The target was a PanZ acetyltransferase (GNAT) domain-containing protein from Gammaproteobacteria.

Target sequence: MPLIVSEIPLSEASAETFSNVLKANPDLARAFAKAAESGDGRLFQGIFNAKPVALLRVISDPLIAGESAWRLSELVVHPATRKRGVGKEMVRQAGALLAPATLDSGPRW

Starting minibinder sequence: DLSEELKEKGLTYEETKKFLSDNYKSDEQKGSDAYFYLYDDDDEPTIIVKWFNEDGKPDVLVMEH

This is the structural model for those sequences.
């Protein structure tokens, strides 16, 4: 089963749906909760085997992005799926969903 | 734990940049906040460190992926 990435409302970043992903990293849980309150940015979920395994928030930051419209701001990946390419695939699919705008997530993604 | 270590140190931007560049193969993107991409032995960007100020105090997010 492939990873399926889709955009969801930013307000859902603090929903119980993602508690298993977020509980392993309380700092990121707080960051996503603040993002949900602020409404700043766009949010993508990663689903694997019908379960949430990742959240990616992107923001507009012209100082970082240069010509890019969006950049990676926060990324959380379920501990059981780390180092298996989930982060890269989140960015690849989110970038495709953001087209024709670009997503800047680092120099070697 | 890199997150606890960096938070304990309360580092400035320049101190964070030096610490990470001394201890990791890394790239940086700086804007309003700073992002450090840390690479493993296979040149995979497995950790992202976000440095930011919150209410005048430095803080970090360590994002393992």
């Amino acid at each position: 089963m492939p990873l399926i990435v889709s955009e969801i409302p930013l307000s859902e970043a603090s929903a119980e749906t993602f508690s298993n992903v977020l509980k392993a990293n309380p700092d990121l849980a707080r960051a996503f909760a603040k993002a949900a309150e602020s409404g700043d940015g766009r949010l993508f979920q990663g689903i694997f085997n019908a379960k949430p395994v990742a959240l990616l928030r992107v923001i507009s930051d012209p100082l970082i992005a240069g010509e890019s419209a969006w950049r990676l701001s926060e990324l959380v990946v379920h501990p059981a799926t780390r180092k298996r390419g989930v982060g890269k695939e989140m960015v690849r699919q989110a970038g495709a969903l953001l087209a024709p705008a670009t997503l800047d997530s680092g120099p070697r993604w | 734990d890199l997150s606890e270590e960096l938070k304990e140190k309360g580092l400035t931007y320049e101190e964070t940049k030096k610490f990470l560049s001394d201890n990791y193969k890394s790239d940086e993107q700086k804007g309003s906040d700073a992002y450090f991409y840390l690479y493993d032995d296979d040149d995979e960007p497995t950790i992202i460190v976000k440095w930011f100020n919150e209410d005048g105090k430095p803080d970090v997010l360590v994002m393992e992926h």

All structures and outcomes described here were computed, and none was confirmed by experiment.

## Variant 1: position 29

Mutating binder glutamine 29 to glycine left the ranking essentially unchanged from the starting design. The glutamine, in the first strand, had touched target Ile64 and hydrogen-bonded to Arg71 and Asp104, whereas glycine made no lasting contact. These interactions appeared dispensable, although other changes may have masked their loss: binder Tyr35 replaced Lys50 as a hydrogen-bonding partner of target Ser73.

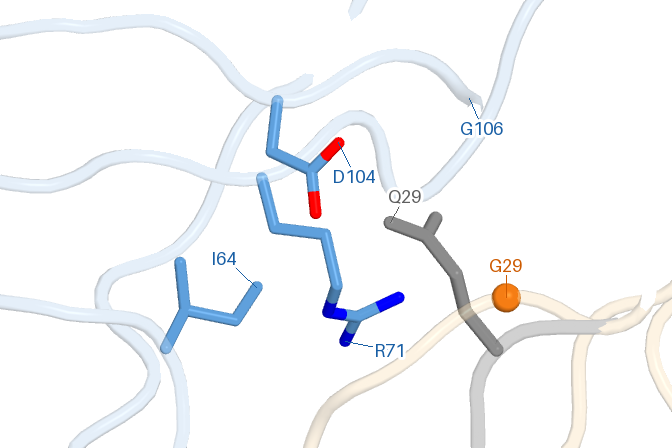
Glutamine 29 to glycine near target Ile64, Arg71 and Asp104, with the old side chain in gray, the new in orange and target residues in blue. Each close-up shows one of several predicted models, with close polar atoms joined by dashes; the text counts only contacts that most of the models share.

## Variant 2: position 7

The mutation of lysine 7 to glutamate, in the binder's first helix, scored level with the starting design. A salt bridge to target Asp27 gave way to direct contact between two acidic residues. Such a pairing is normally repulsive, so charge at this position seemed to matter little.

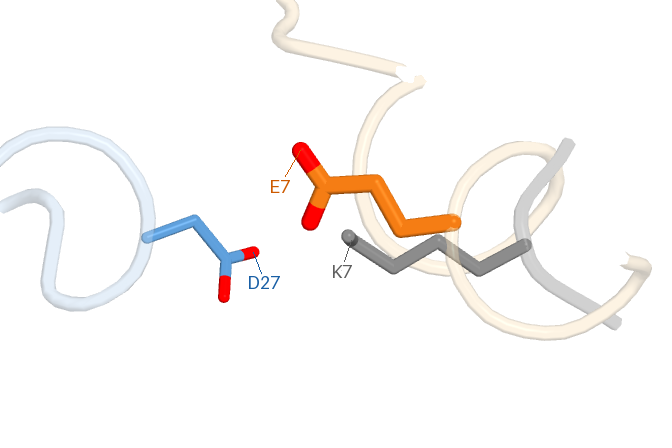
Lysine 7 to glutamate beside target Asp27.

## Variant 3: position 43

Changing binder aspartate 43 to valine made no appreciable difference to predicted binding. This loop residue had formed a salt bridge with target Arg108, which the uncharged valine only grazed. Binder Asp27 also paired with that arginine, perhaps making a second acid redundant.

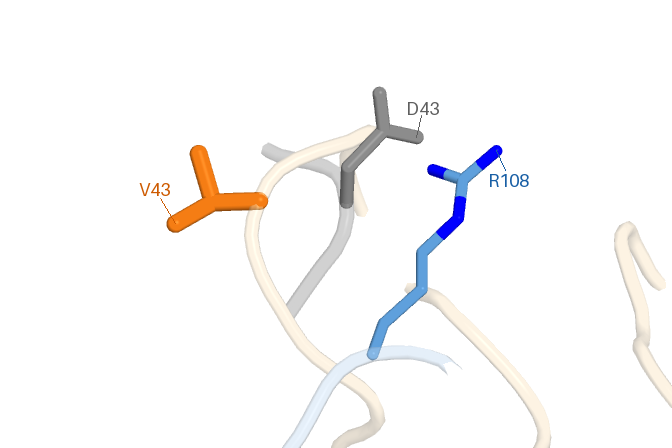
Aspartate 43 to valine beside target Arg108.

## Variant 4: position 39

With tyrosine 39 changed to arginine, the binder ranked far worse than the starting design. The tyrosine, in the second strand, had lain against target Arg108, and the variant could not be placed reliably on the target. Aromatic rings pair well with arginine, so exchanging the ring for another positive charge plausibly turned attraction into repulsion.

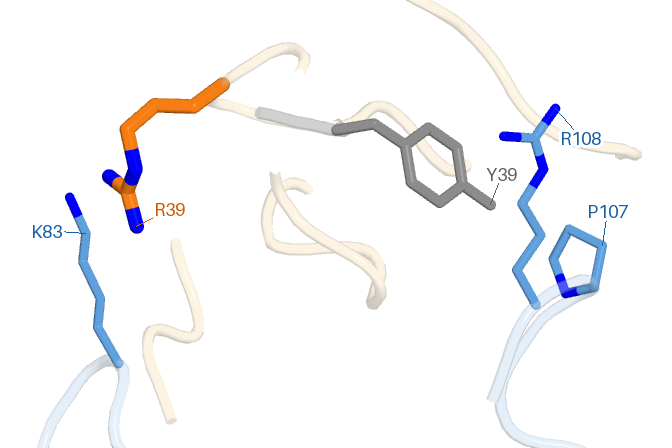
Tyrosine 39 to arginine, overlaid on the earlier pose, near target Lys83, Pro107 and Arg108.

## Variant 5: position 45

Mutating binder proline 45 to tyrosine gave about the same rank as the starting design. Both loop residues contacted target Trp109, and the tyrosine added a hydrogen bond to the backbone of target Ser105. Any benefit may have been offset elsewhere, as binder Gln29 lost touch with target Ile64.

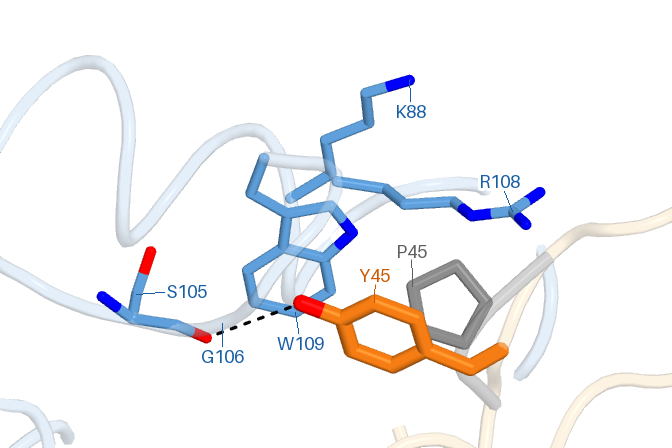
Proline 45 to tyrosine near target Ser105 and Trp109.

## Variant 6: position 65

The mutation of histidine 65 to leucine, at the binder's C-terminus, was predicted to strengthen binding, and this variant became the current lead. Histidine had contacted target Leu75, Val77, Gly87 and Trp109. Leucine retained Leu75, Trp109 and the backbone hydrogen bond with target Lys83, while binder Tyr37 gained contact with Trp109. A compact side chain may have fitted this largely hydrophobic site more easily than a ring.

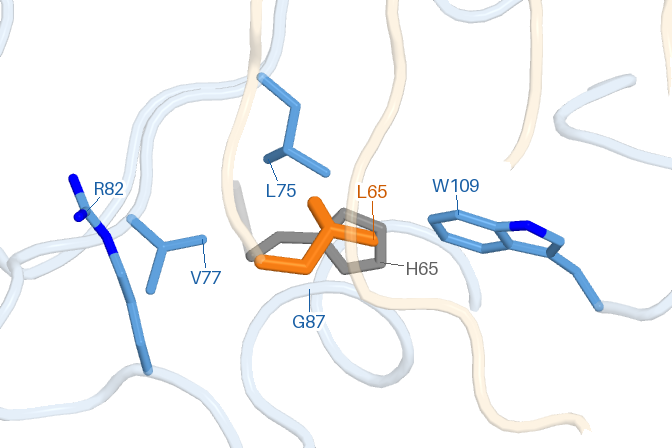
Histidine 65 to leucine among target Leu75, Val77, Gly87 and Trp109.

## Variant 7: position 50

Changing binder lysine 50 to leucine was predicted to weaken binding sharply, and no dependable binding pose emerged. From the third strand, the lysine had hydrogen-bonded to target Ser73 and formed a salt bridge with Glu74. Leucine can do neither, and probably left these polar groups without a partner.

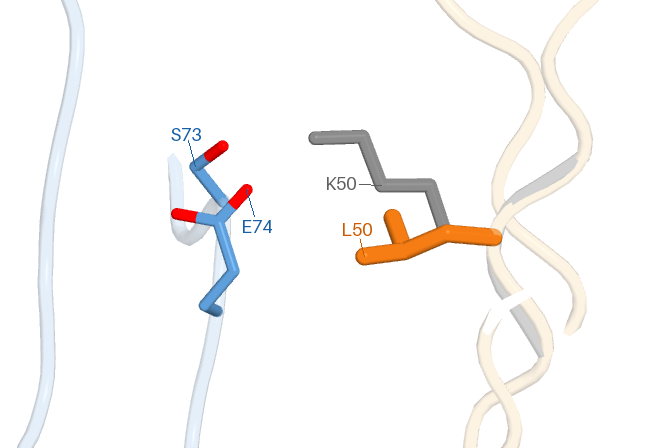
Lysine 50 to leucine, overlaid on the earlier pose, near target Ser73 and Glu74.

## Variant 8: position 65

The variant with leucine 65 mutated to asparagine scored on a par with the current lead, so leucine was kept. Asparagine gave up target Leu75 but preserved the Trp109 contact and the Lys83 backbone bond, and added hydrogen bonds to the backbone of target Gly87 and Lys88. A similarly sized amide could apparently make up for lost hydrophobic contact.

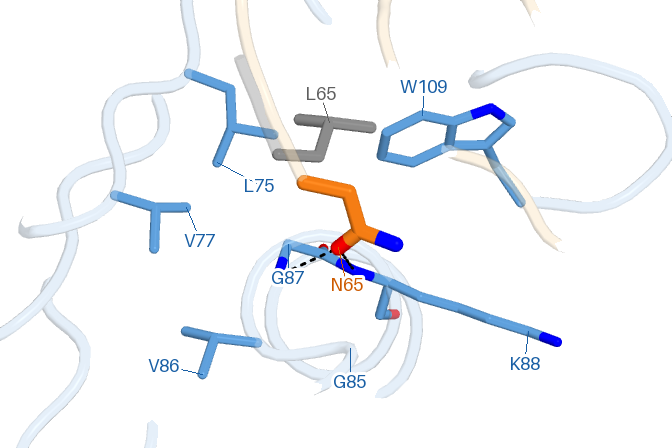
Leucine 65 to asparagine near target Leu75, Gly87, Lys88 and Trp109.

## Variant 9: position 45

Mutating binder proline 45 to leucine ranked better than the current lead and was carried forward alongside Leu65. Proline had touched target Lys88 and Trp109, while leucine touched only the tryptophan. Around target Arg108, binder Asp27 lost its salt bridge, but Tyr39 gained a hydrogen bond to the arginine's backbone and Asp43 bonded to it through its own backbone. Since tyrosine had not helped on the starting design, removing proline was probably not sufficient; leucine may have let the loop settle more favorably.

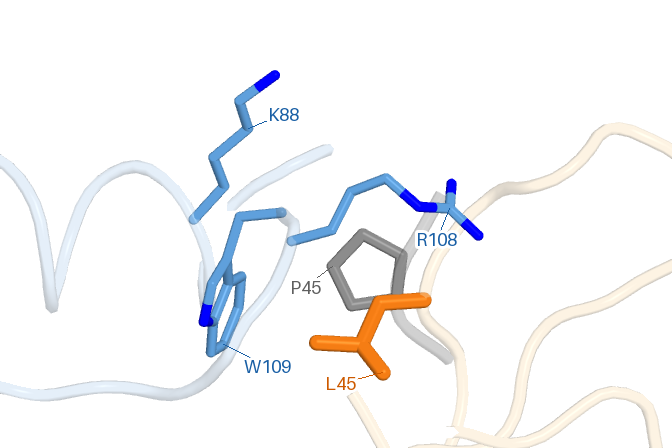
Proline 45 to leucine near target Lys88, Arg108 and Trp109.

## Variant 10: position 63

The binder ranked much as before when methionine 63, in its fourth strand, was changed to phenylalanine. The ring maintained methionine's contacts with target Leu28, Glu74 and Leu75 and extended to Leu72 and Ser73. Binder Ile48 meanwhile lost Leu72, suggesting that packing was redistributed rather than improved. Methionine was retained.

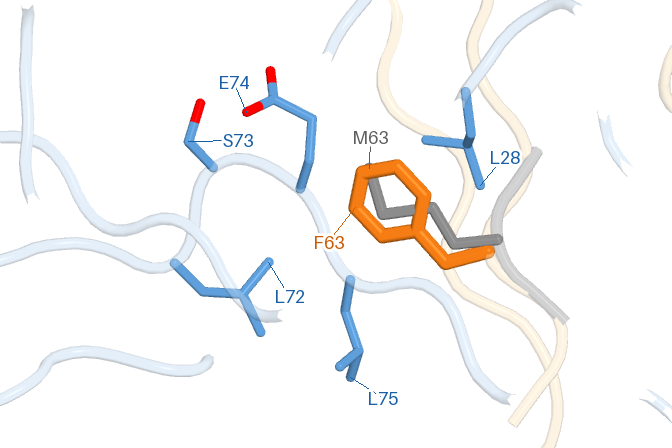
Methionine 63 to phenylalanine among target Leu28, Leu72, Ser73, Glu74 and Leu75.

## Variant 11: position 65

Changing binder leucine 65 to tyrosine scored far below the current lead. Tyrosine contacted target Leu75, Gly87 and Lys88 but lost Trp109 and the backbone bond with Lys83. Binder Ile48 also parted from Trp109, and the bonds from Tyr39 and Asp43 to target Arg108 disappeared. The bulky ring probably displaced the C-terminus and disturbed the neighboring interface.

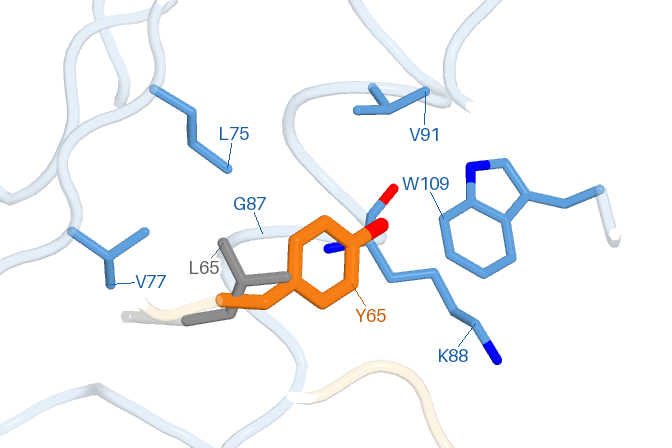
Leucine 65 to tyrosine near target Leu75, Gly87, Lys88 and Trp109.

## Variant 12: position 32

The mutation of binder serine 32 to tyrosine scored above the current lead, and joined Leu45 and Leu65 in the design. In the loop between the first two strands, serine had made side-chain and backbone hydrogen bonds to target Asp61. Tyrosine instead rested against target Leu63. Covering a hydrophobic side chain was probably worth more than polar bonds that water could readily replace.

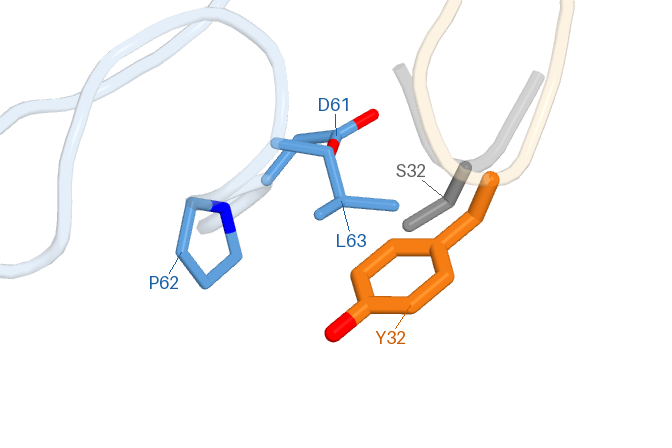
Serine 32 to tyrosine near target Asp61, Pro62 and Leu63.

## Variant 13: position 61

Mutating leucine 61 to tryptophan, in the binder's fourth strand, was predicted to weaken binding. Both residues lay against the target helix bearing Asp27, Leu28 and Ala31, and tryptophan also reached Glu74. The contacts offered no clear explanation, although the larger ring may have crowded Glu74, the partner of binder Lys50.

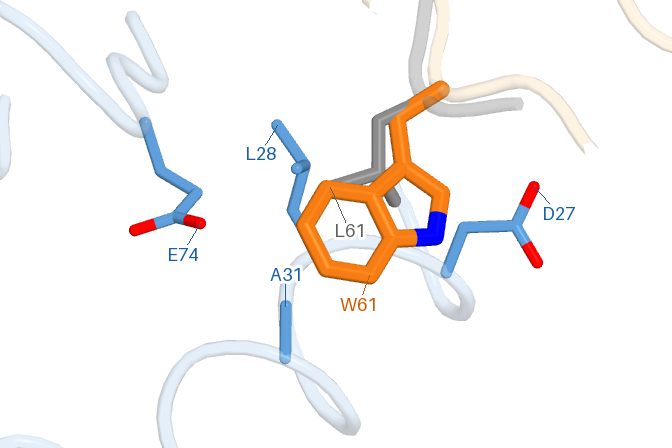
Leucine 61 to tryptophan near target Asp27, Leu28, Ala31 and Glu74.

## Variant 14: position 65

With leucine 65 changed to arginine, the binder ranked worse than the current lead. Arginine kept target Trp109 and the Lys83 backbone bond but lost Leu75. As with tyrosine, the bonds from binder Tyr39 and Asp43 to target Arg108 were lost. Because asparagine had tolerated losing Leu75, arginine's length or charge was the likelier cause.

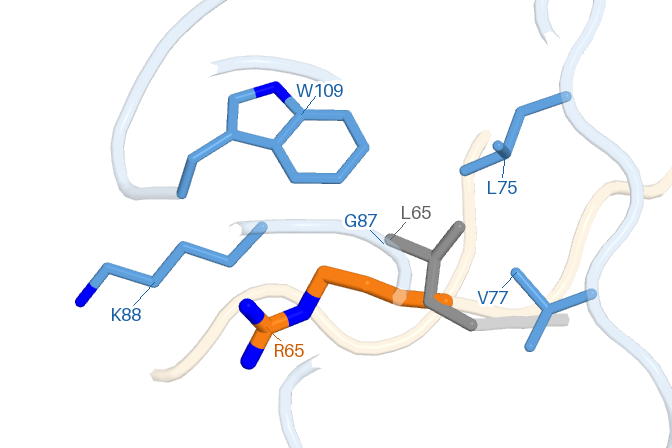
Leucine 65 to arginine near target Leu75, Lys88 and Trp109.

## Variant 15: position 7

The variant carrying binder lysine 7 to asparagine scored below the current lead. The shorter side chain scarcely reached target Asp27, and the salt bridge was lost. Farther away, binder Tyr32 lost target Leu63, while Gln29 and Tyr35 lost target Ile64. Glutamate had been tolerated here on the starting design, so reduced reach or a shift of the binder seemed more plausible than the missing charge.

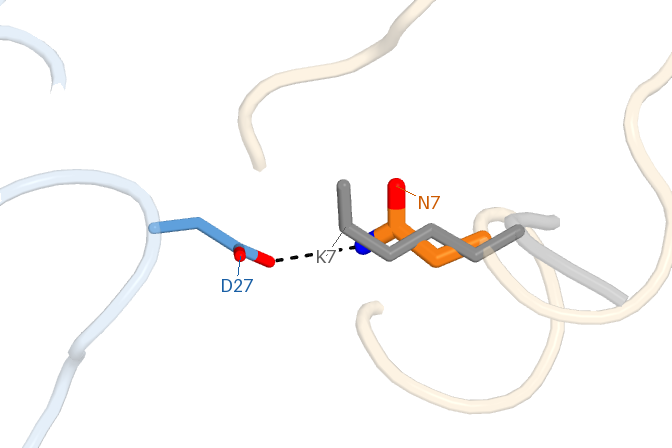
Lysine 7 to asparagine beside target Asp27.

## Variant 16: position 64

Changing binder glutamate 64 to glutamine had no clear effect on predicted binding, and glutamate was retained. This fourth-strand residue stayed against target Arg82, with a hydrogen bond replacing the salt bridge. A neutral polar partner of the same shape appeared sufficient.

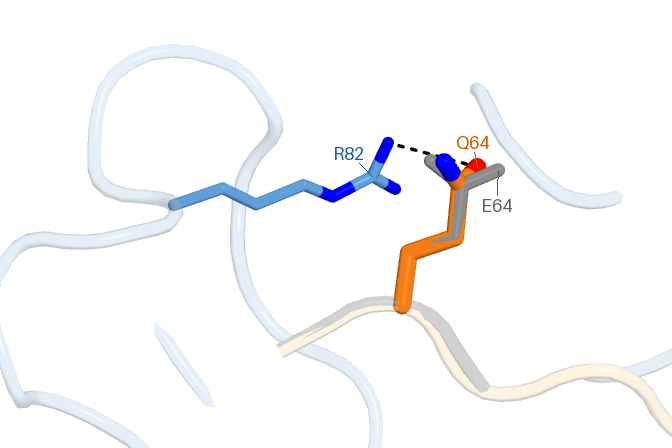
Glutamate 64 to glutamine beside target Arg82.

## Final design and target preferences

The best design combined histidine 65 to leucine, proline 45 to leucine and serine 32 to tyrosine. It ranked far better than the starting design, and its interface was predicted with confidence.

Final sequence: DLSEELKEKGLTYEETKKFLSDNYKSDEQKGYDAYFYLYDDDDELTIIVKWFNEDGKPDVLVMEL

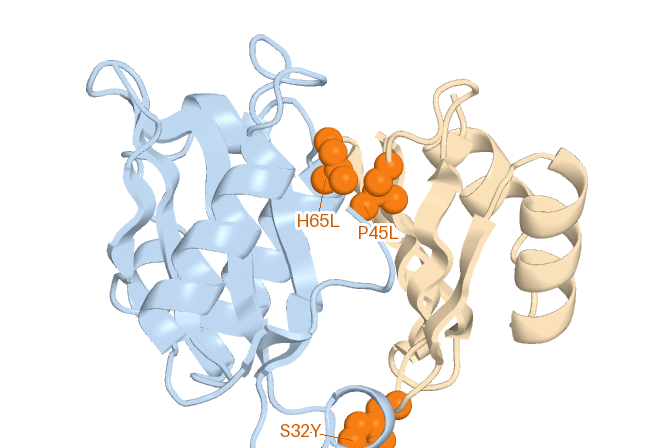
The final complex, with the target in pale blue, the binder in pale orange and the side chains that differ from the start as orange spheres.

The predictions favored hydrophobic coverage of several target patches: binder Tyr32 against Leu63, binder Leu45 against Trp109, and binder Leu61 against the helix around Leu28. At binder position 63, methionine and phenylalanine served equally well against target Leu28 and Leu75. Position 65 favored a compact residue, leucine or asparagine, that contacted target Trp109 and preserved the backbone bond with Lys83. Binder Tyr35, Tyr37 and Ile48 also lined the interface but were never varied.

Two further positions appeared to carry the interface, although each was tested with only one replacement: the aromatic Tyr39 against target Arg108, and the positively charged Lys50 beside target Ser73 and Glu74. By contrast, the salt bridges from binder positions 43 and 64 and the hydrogen bonds from Gln29 were individually expendable, and position 7 accepted a long side chain of either charge. The predictions argued against arginine at 39, leucine at 50, tryptophan at 61, asparagine at 7, and large side chains such as tyrosine or arginine at 65.